The target is the SsrA-binding protein of Chlamydia muridarum.

Target sequence: MSVKEIVSNRKAFHNYEVLETFDAGIVLTGTEIKSLRDHGGNLGDAYVTISKGEAWLLQSSIAPYRFGNINNHEERRKRKLLLHKYELQKLDSRVSQKGLTIIPLSFFFSKGFVKVRIGCCRGKKSHDKRQALIEREKNRELAAAMKRSYR

Starting minibinder sequence: MTREERYAAAYPIVERLLDAANREYDEGGEELTNDHYLAKTLRFFIENGMEIDDVLRDQLEVGIREREEEGEEGSEQSREALELLRELIEVLF

The predicted pose of the binder on its target:
Amino acid sequence: MSVKEIVSNRKAFHNYEVLETFDAGIVLTGTEIKSLRDHGGNLGDAYVTISKGEAWLLQSSIAPYRFGNINNHEERRKRKLLLHKYELQKLDSRVSQKGLTIIPLSFFFSKGFVKVRIGCCRGKKSHDKRQALIEREKNRELAAAMKRSYR
Amino acid sequence: MTREERYAAAYPIVERLLDAANREYDEGGEELTNDHYLAKTLRFFIENGMEIDDVLRDQLEVGIREREEEGEEGSEQSREALELLRELIEVLF
């Protein structure tokens, strides 16, 4: 069985220039995997941080599994990404450069395993968002959010 | 066996699987194998007291089938990984 895409982050391709991609594993509970299989996920607000030598997927959304009981997962919990140490070092080095961020591009299945394609990306000034005034406002908010996320 | 006992027995096997996967990558790999993802996932679950359920069993079985399909042409690390994956199924399930 070849690779099967679960969800694509279409906003990412409109909002960012993708400079380099990496395929990461992701630590998921059984209910999250079942939910991705049955319902899909959402990466539109998601981003990746590197902290203490680990990669974390933030603000990804995996809906509670319909048949999940007391053991169901939290929809927007942070999720650990699985990368080789050399890939982590490369990503950490790249995001220390101004204007670069790590954005999840898709969830996909590969031989029964959920994986995340992530991209080292440079932001576009709303070329795909259509509004120059909104872009100026978003750049201010993004800068503030980046400052806060590094704390 | 209790869950705690199963996890205690599995943990050293998981670390050996991760070590084998790391050696395989260091010897010229371009991407992580499913053994590597399984080892890191299982270690995380055991360390955090998370339930290892039928979904992870299925993933272990996929990993086993992949290594069995390599047969005699697999690396030393591949054959080592296959044995460790089989042990993990036995210990955890």
């Amino acid at each position: 069985m070849s690779v099967k895409e679960i969800v694509s982050n279409r906003k990412a391709f409109h909002n960012y220039e993708v400079l380099e991609t990496f395929d990461a594993g992701i630590v998921l509970t059984g209910t999250e995997i079942k939910s991705l299989r049955d319902h899909g996920g959402n990466l539109g607000d998601a981003y990746v941080t590197i902290s203490k030598g680990e990669a974390w997927l933030l603000q990804s959304s995996i809906a509670p599994y319909r048949f999940g009981n007391i053991n169901n997962h939290e929809e927007r919990r942070k999720r650990k990404l699985l990368l080789h140490k050399y890939e982590l070092q490369k990503l950490d080095s790249r995001v220390s450069q101004k204007g670069l961020t790590i954005i999840p591009l898709s969830f996909f299945f590969s031989k029964g395993f959920v994986k995340v394609r992530i991209g080292c990306c440079r932001g576009k000034k709303s070329h795909d968002k259509r509004q120059a005034l909104i872009e100026r406002e978003k750049n201010r908010e993004l800068a503030a959010a980046m400052k806060r996320s590094y704390r | 066996m209790t869950r705690e006992e199963r996890y205690a027995a599995a943990y050293p096997i998981v670390e050996r699987l991760l070590d084998a996967a790391n050696r395989e990558y260091d010897e010229g790999g371009e991407e992580l194998t499913n053994d590597h993802y399984l080892a890191k996932t299982l270690r995380f679950f055991i360390e955090n007291g998370m339930e290892i359920d039928d979904v992870l069993r299925d993933q272990l079985e996929v990993g086993i089938r992949e290594r069995e399909e390599e047969g005699e042409e697999g690396s030393e690390q591949s054959r080592e990984a296959l044995e460790l994956l089989r042990e993990l199924i036995e210990v955890l399930f």

Every structure and binding outcome here is predicted, not measured.

The first design carries Val55Tyr, in binder helix 3, and is predicted to bind more weakly than the starting reference. Valine sits against the target's Gly30, Ile33 and Lys34. Tyrosine keeps only Ile33 and hydrogen-bonds to the target's Gly112 backbone, which suggests that the ring fits this spot less well than a compact side chain.

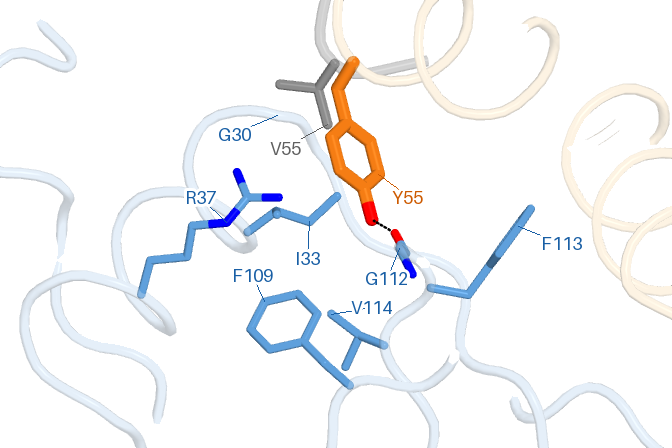
Val55Tyr near the target's Gly30, Ile33 and Gly112, with the old side chain gray, the new one orange and target residues blue. Only one of the repeated predictions is pictured each time, with dashes for its possible hydrogen bonds; the text follows the consensus of the predictions, so the two can differ.

Next come Leu56Phe and Gly63Leu, both in helix 3, giving a tighter predicted binder that becomes the reference. Neither original residue holds a steady contact. Phe56 now meets the target's Thr29, and Leu63 takes over from binder Val62 against the target's Phe113. Added nonpolar contact plausibly explains the gain, though either mutation could be responsible.

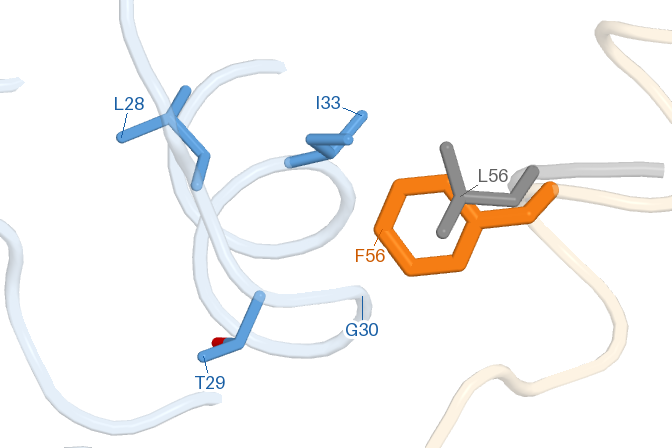
Leu56Phe beside the target's Leu28, Thr29, Gly30 and Ile33.

Phe44Trp and Phe45Gln in helix 2, together with Phe56Asp, hurt predicted binding, and the reference stands. Trp44 adds the target's Trp56 to its contacts with Val27 and Lys80. However, Gln45 leaves the target's Val27 and Thr29 and only grazes Leu28, while Asp56 loses Thr29. Trading two rings for polar groups probably costs more than the tryptophan returns.

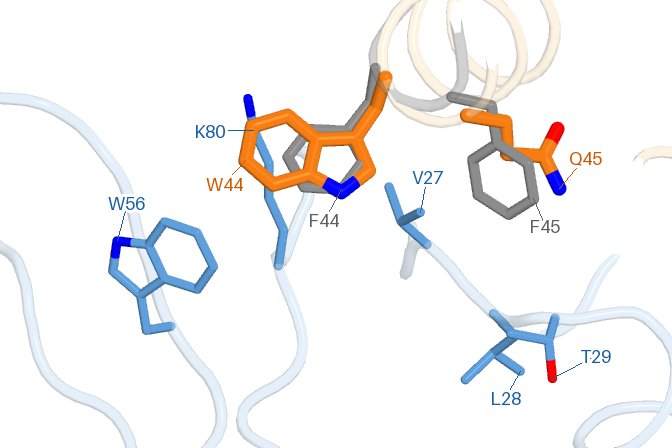
Phe44Trp and Phe45Gln with the target's Val27, Leu28, Thr29, Trp56 and Lys80.

Lys40Asp, Phe44Leu and Glu51Asp together seem to leave predicted affinity intact and are not carried forward. Asp40, in helix 2, still touches the target's Leu82. Leu44 keeps the target's Val27 but loses Lys80, and loop residue 51 gives up a faint contact with the target's Asn71. Binder Asp53 gains a salt bridge to the target's Lys34, so gains and losses may cancel.

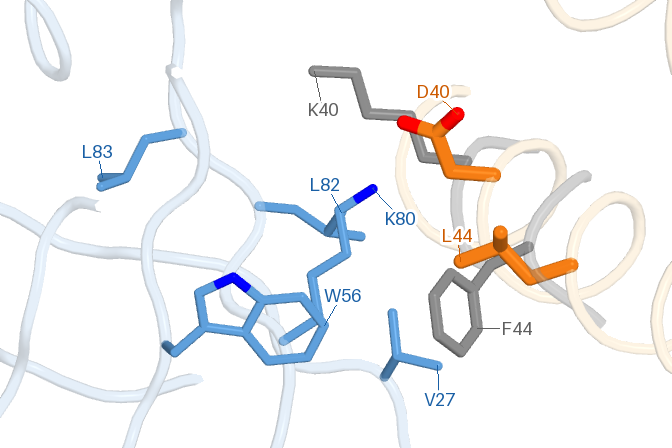
Phe44Leu and Lys40Asp with the target's Val27, Lys80, Leu82 and Leu83.

The design bearing Leu32Tyr and Asn34His is predicted to fall far short of the reference and is dropped. Tyr32, in the loop before helix 2, adds the target's Leu82 to Leu83 and His84. His34 reaches the target's Ser110 and Lys111 and keeps Phe113, but forfeits the asparagine's hydrogen bond to Lys115. That bond may matter, although the otherwise richer contacts do not explain so large a drop.

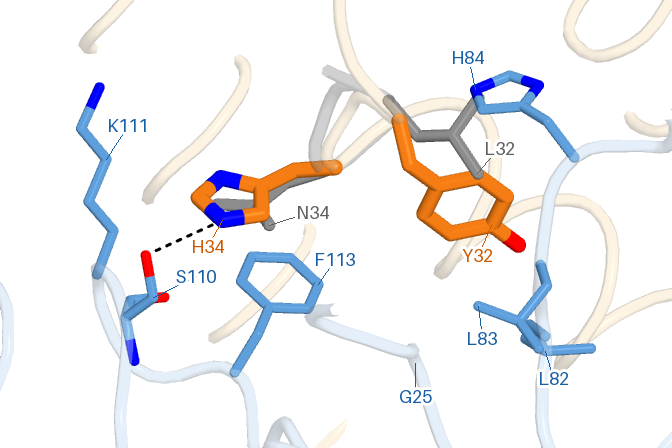
Asn34His and Leu32Tyr among the target's Leu82, Leu83, His84, Ser110, Lys111 and Phe113.

Grafting Leu32Phe, Asp54Asn and Phe56Leu onto the reference greatly loosens its predicted grip, and none is kept. Phe32 gains the target's Leu82 and a backbone hydrogen bond to His84. In helix 3, neutral Asn54 loses the aspartate's salt bridge to the target's Lys34, and Leu56 no longer reaches Thr29. Any of the three mutations may contribute.

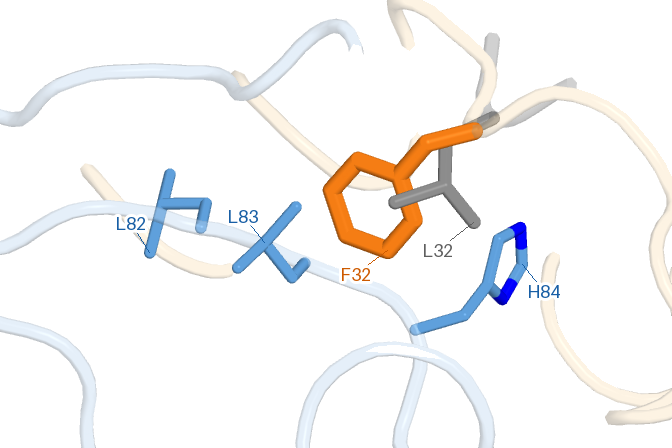
Leu32Phe against the target's Leu82, Leu83 and His84.

Phe45Tyr alone is predicted to weaken binding, leaving the reference in place. The ring keeps the target's Val27 and Thr29 and adds Leu28, with new hydrogen bonds to the backbone of Leu28 and Thr29. Binder Phe56, however, loses its contact with Thr29. The added hydroxyl may crowd out this neighbor, offsetting the new bonds.

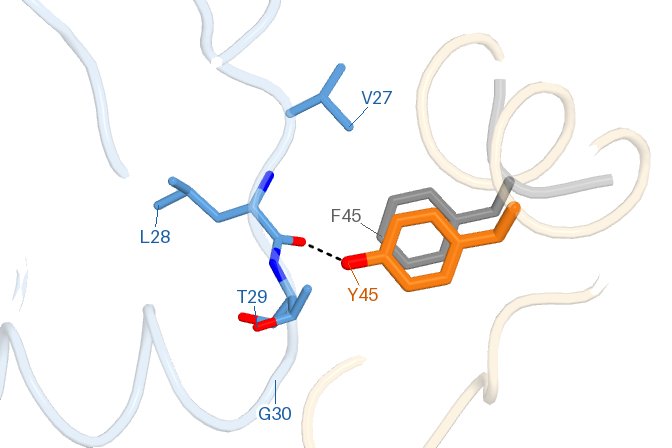
Phe45Tyr beside the target's Val27, Leu28, Thr29 and Gly30.

The next design pairs Asp26Lys with Phe45Tyr and is a far looser predicted binder than the reference, so it is set aside. Tyr45 makes the same hydrogen bonds, and binder Phe56 again leaves the target's Thr29. Lys26, in helix 1, loses the aspartate's glancing contact with the target's His84. The charge reversal appears to add a penalty, perhaps because this face of the target is rich in lysines.

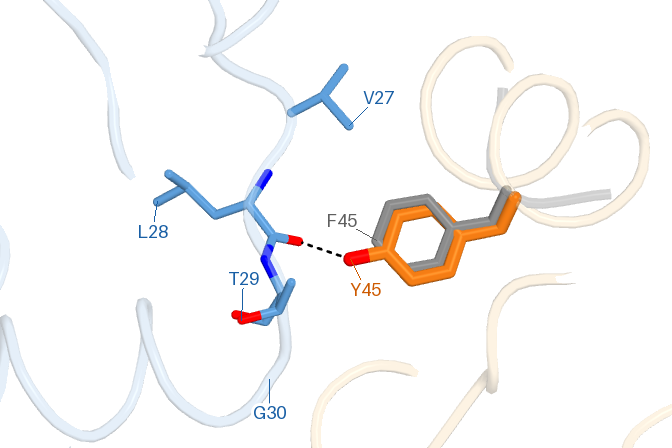
Phe45Tyr with the target's Val27, Leu28, Thr29 and Gly30.

Tested on its own, Leu32Phe hurts predicted binding and is not retained. Leucine rests on the target's Leu83 and His84, whereas phenylalanine shifts to Leu82 and His84. The rigid ring may suit this loop position less well, which would also fit both earlier designs with an aromatic residue here.

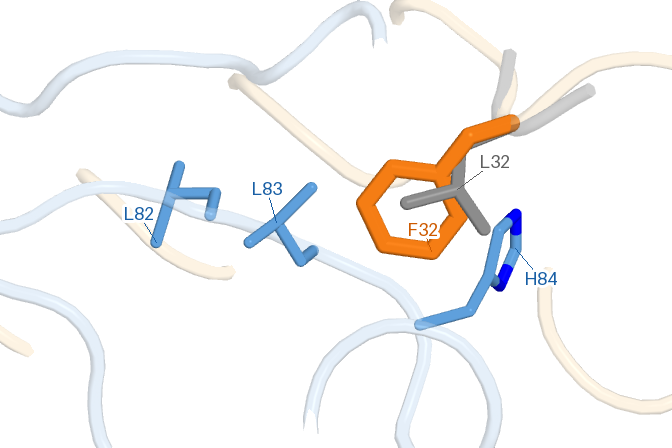
Leu32Phe near the target's Leu82, Leu83 and His84.

Lys40Glu seems to enhance predicted affinity, and this design becomes the reference. Both side chains lie against the target's Leu82, so the contacts do not explain the gain. A negative charge may be more welcome near the target's Lys80 and Lys115. Aspartate here came with no net gain, but its companion mutations could have masked one.

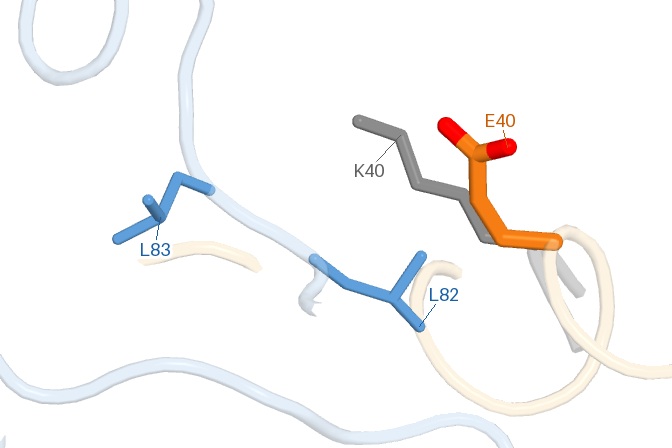
Lys40Glu beside the target's Leu82 and Leu83.

The design bearing Tyr37Arg, in helix 2, is predicted to perform far worse than the reference and is discarded. Tyrosine lies against the target's Gly25, Leu82 and Lys115. With arginine the complex has no reliable pose, so its contacts are unknown. Repulsion from Lys115 is a plausible cause.

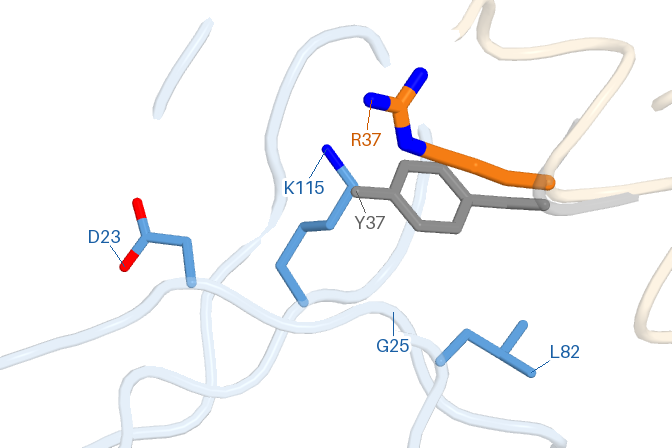
Tyr37Arg, laid onto the earlier design's pose, with the target's Asp23, Gly25, Leu82 and Lys115.

Adding Met50Ser and Val55Thr loosens the predicted grip, and the reference is unchanged. Loop residue 50 loses a marginal contact with the target's Thr29. Thr55 keeps the target's Gly30 and Ile33 but, like tyrosine before it, loses Lys34. Threonine is close to valine in shape, so its polarity may be the problem, though the serine could share the blame.

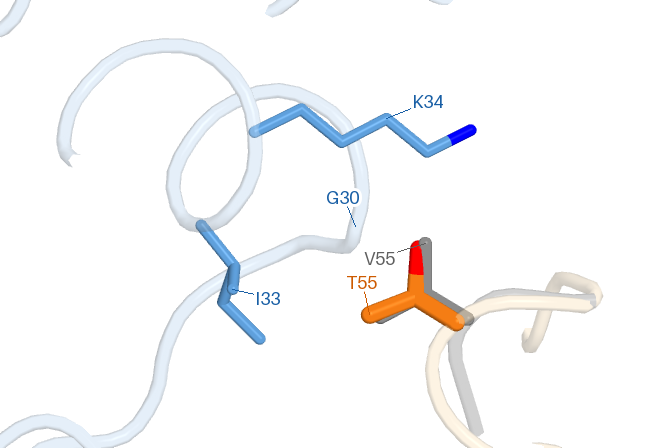
Val55Thr against the target's Gly30, Ile33 and Lys34.

Leu32Val with Phe44Ser is predicted to weaken binding sharply, and both are dropped. The shorter Val32 loses the target's Leu83 and only brushes His84. Ser44 gives up all the ring's contacts with the target's Val27, Trp56 and Lys80, and binder Phe56 slips off Thr29. Shrinking both side chains probably leaves too little nonpolar surface buried.

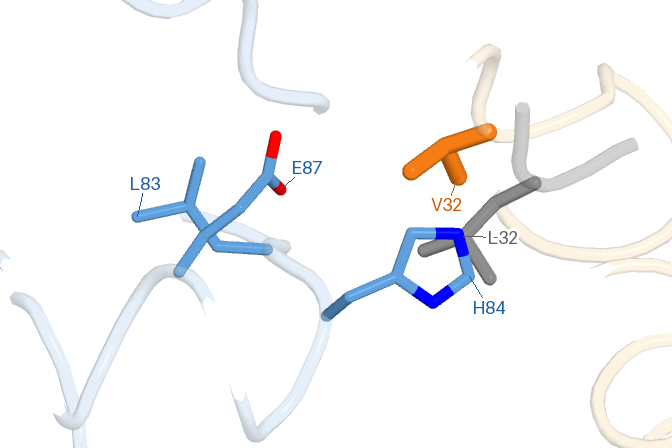
Leu32Val near the target's Leu83, His84 and Glu87.

With His36Trp, in helix 2, the design is a tighter predicted binder and becomes the reference. Histidine makes no lasting contact, while tryptophan settles onto the target's Leu82 and Leu83. Binder Phe56 also picks up the target's Ile33. A larger, more hydrophobic ring likely suits this pair of leucines.

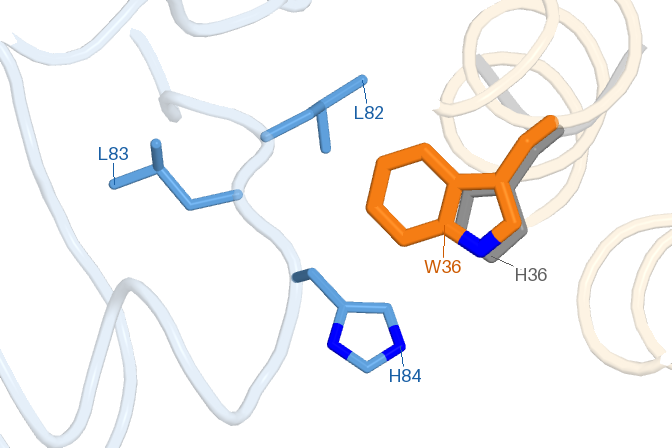
His36Trp with the target's Leu82, Leu83 and His84.

Tyr37Asp, Phe44Tyr and Glu90Asp together help predicted binding, and all three enter the reference. Asp37 leaves the target's Gly25, keeps Leu82 and forms a salt bridge with Lys115. Tyr44 holds the target's Val27 and Lys80 but not Trp56, and residue 90, in helix 4, stays out of contact. Binder Asn34 gains a hydrogen bond to the target's Ser110 backbone, while binder Leu32 loses His84. The salt bridge is an appealing explanation given the arginine result, but no design isolates it.

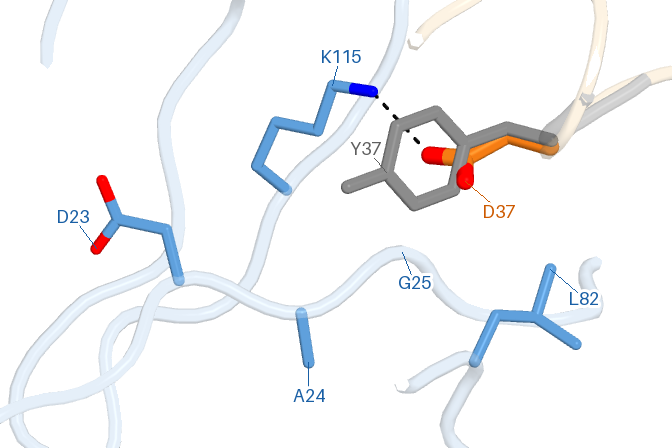
Tyr37Asp among the target's Asp23, Ala24, Gly25, Leu82 and Lys115.

Trp36Phe seems to leave predicted affinity intact, and the reference keeps tryptophan. Both rings cover the target's Leu82, Leu83 and His84, suggesting that a hydrophobic ring is enough and the indole itself is not needed.

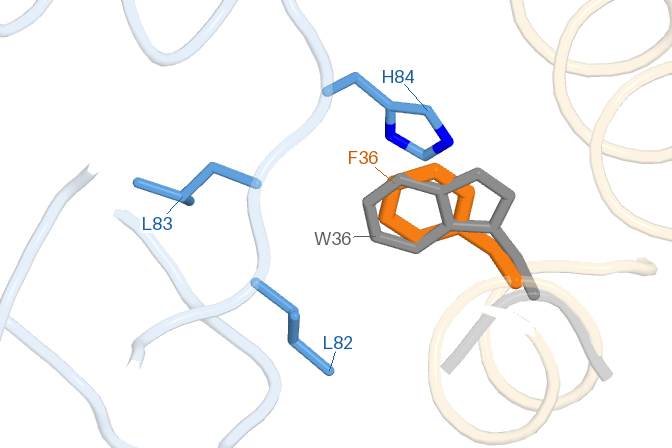
Trp36Phe against the target's Leu82, Leu83 and His84.

The design bearing Leu63Met is predicted to perform like the reference, so leucine stays. Methionine rests on the target's Phe113 just as leucine does, and binder Phe56 loses a contact with Gly30 at no evident cost. Either nonpolar chain appears to serve.

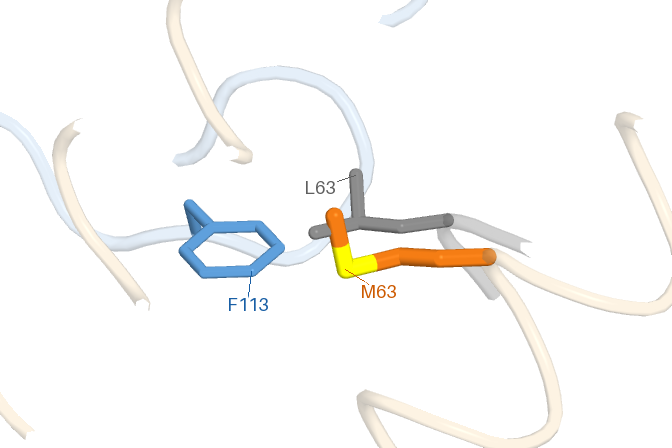
Leu63Met beside the target's Phe113.

Grafting Phe45His onto the reference leaves its predicted grip about the same, and phenylalanine is retained. Histidine trades packing against the target's Val27, Leu28 and Thr29 for a hydrogen bond to the Leu28 backbone, while binder Tyr44 regains the target's Trp56. These changes may balance. Unlike tyrosine, the smaller ring costs binder Phe56 no contact.

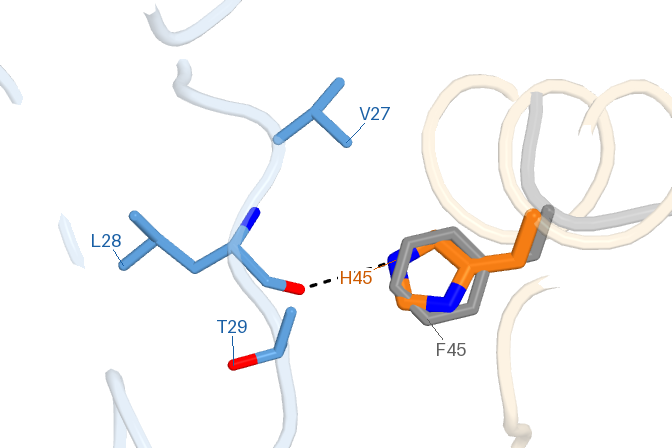
Phe45His with the target's Val27, Leu28 and Thr29.

The best design carries His36Trp, Tyr37Asp, Lys40Glu, Phe44Tyr, Leu56Phe, Gly63Leu and Glu90Asp. It is predicted to bind far better than the starting design, with a confidently modelled interface.

Final sequence: MTREERYAAAYPIVERLLDAANREYDEGGEELTNDWDLAETLRYFIENGMEIDDVFRDQLEVLIREREEEGEEGSEQSREALELLRELIDVLF

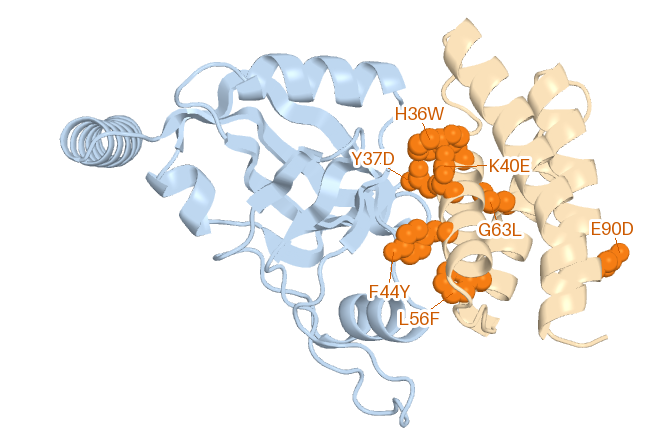
The final complex, with the target pale blue, the binder pale orange and side chains that differ from the start as orange spheres.

The predictions favor a binder whose helices 2 and 3 cover the target's nonpolar patches. In helix 2, that means tryptophan or phenylalanine at 36 over the target's Leu82, Leu83 and His84, a sizeable hydrophobic or aromatic residue at 44 against Val27, and phenylalanine or histidine at 45 beside Leu28. In helix 3, it means compact valine at 55 and phenylalanine at 56 along the target's Thr29 to Lys34, with leucine or methionine at 63 on Phe113. Binder Tyr25 and Gln59 add contacts with the target's His84 and Phe113, but their alternatives are untested.

The favored polar residues are Asn34 and Asp37, both engaging the target's Lys115, and glutamate at 40. The predictions argue against positive charge at binder positions 37, 40 and probably 26, and against tyrosine at 45 or 55 and an aromatic replacement for Leu32. Small or polar substitutes such as Ser44, Gln45, Thr55 and Asp56 also look unfavorable, though each appears only alongside other mutations.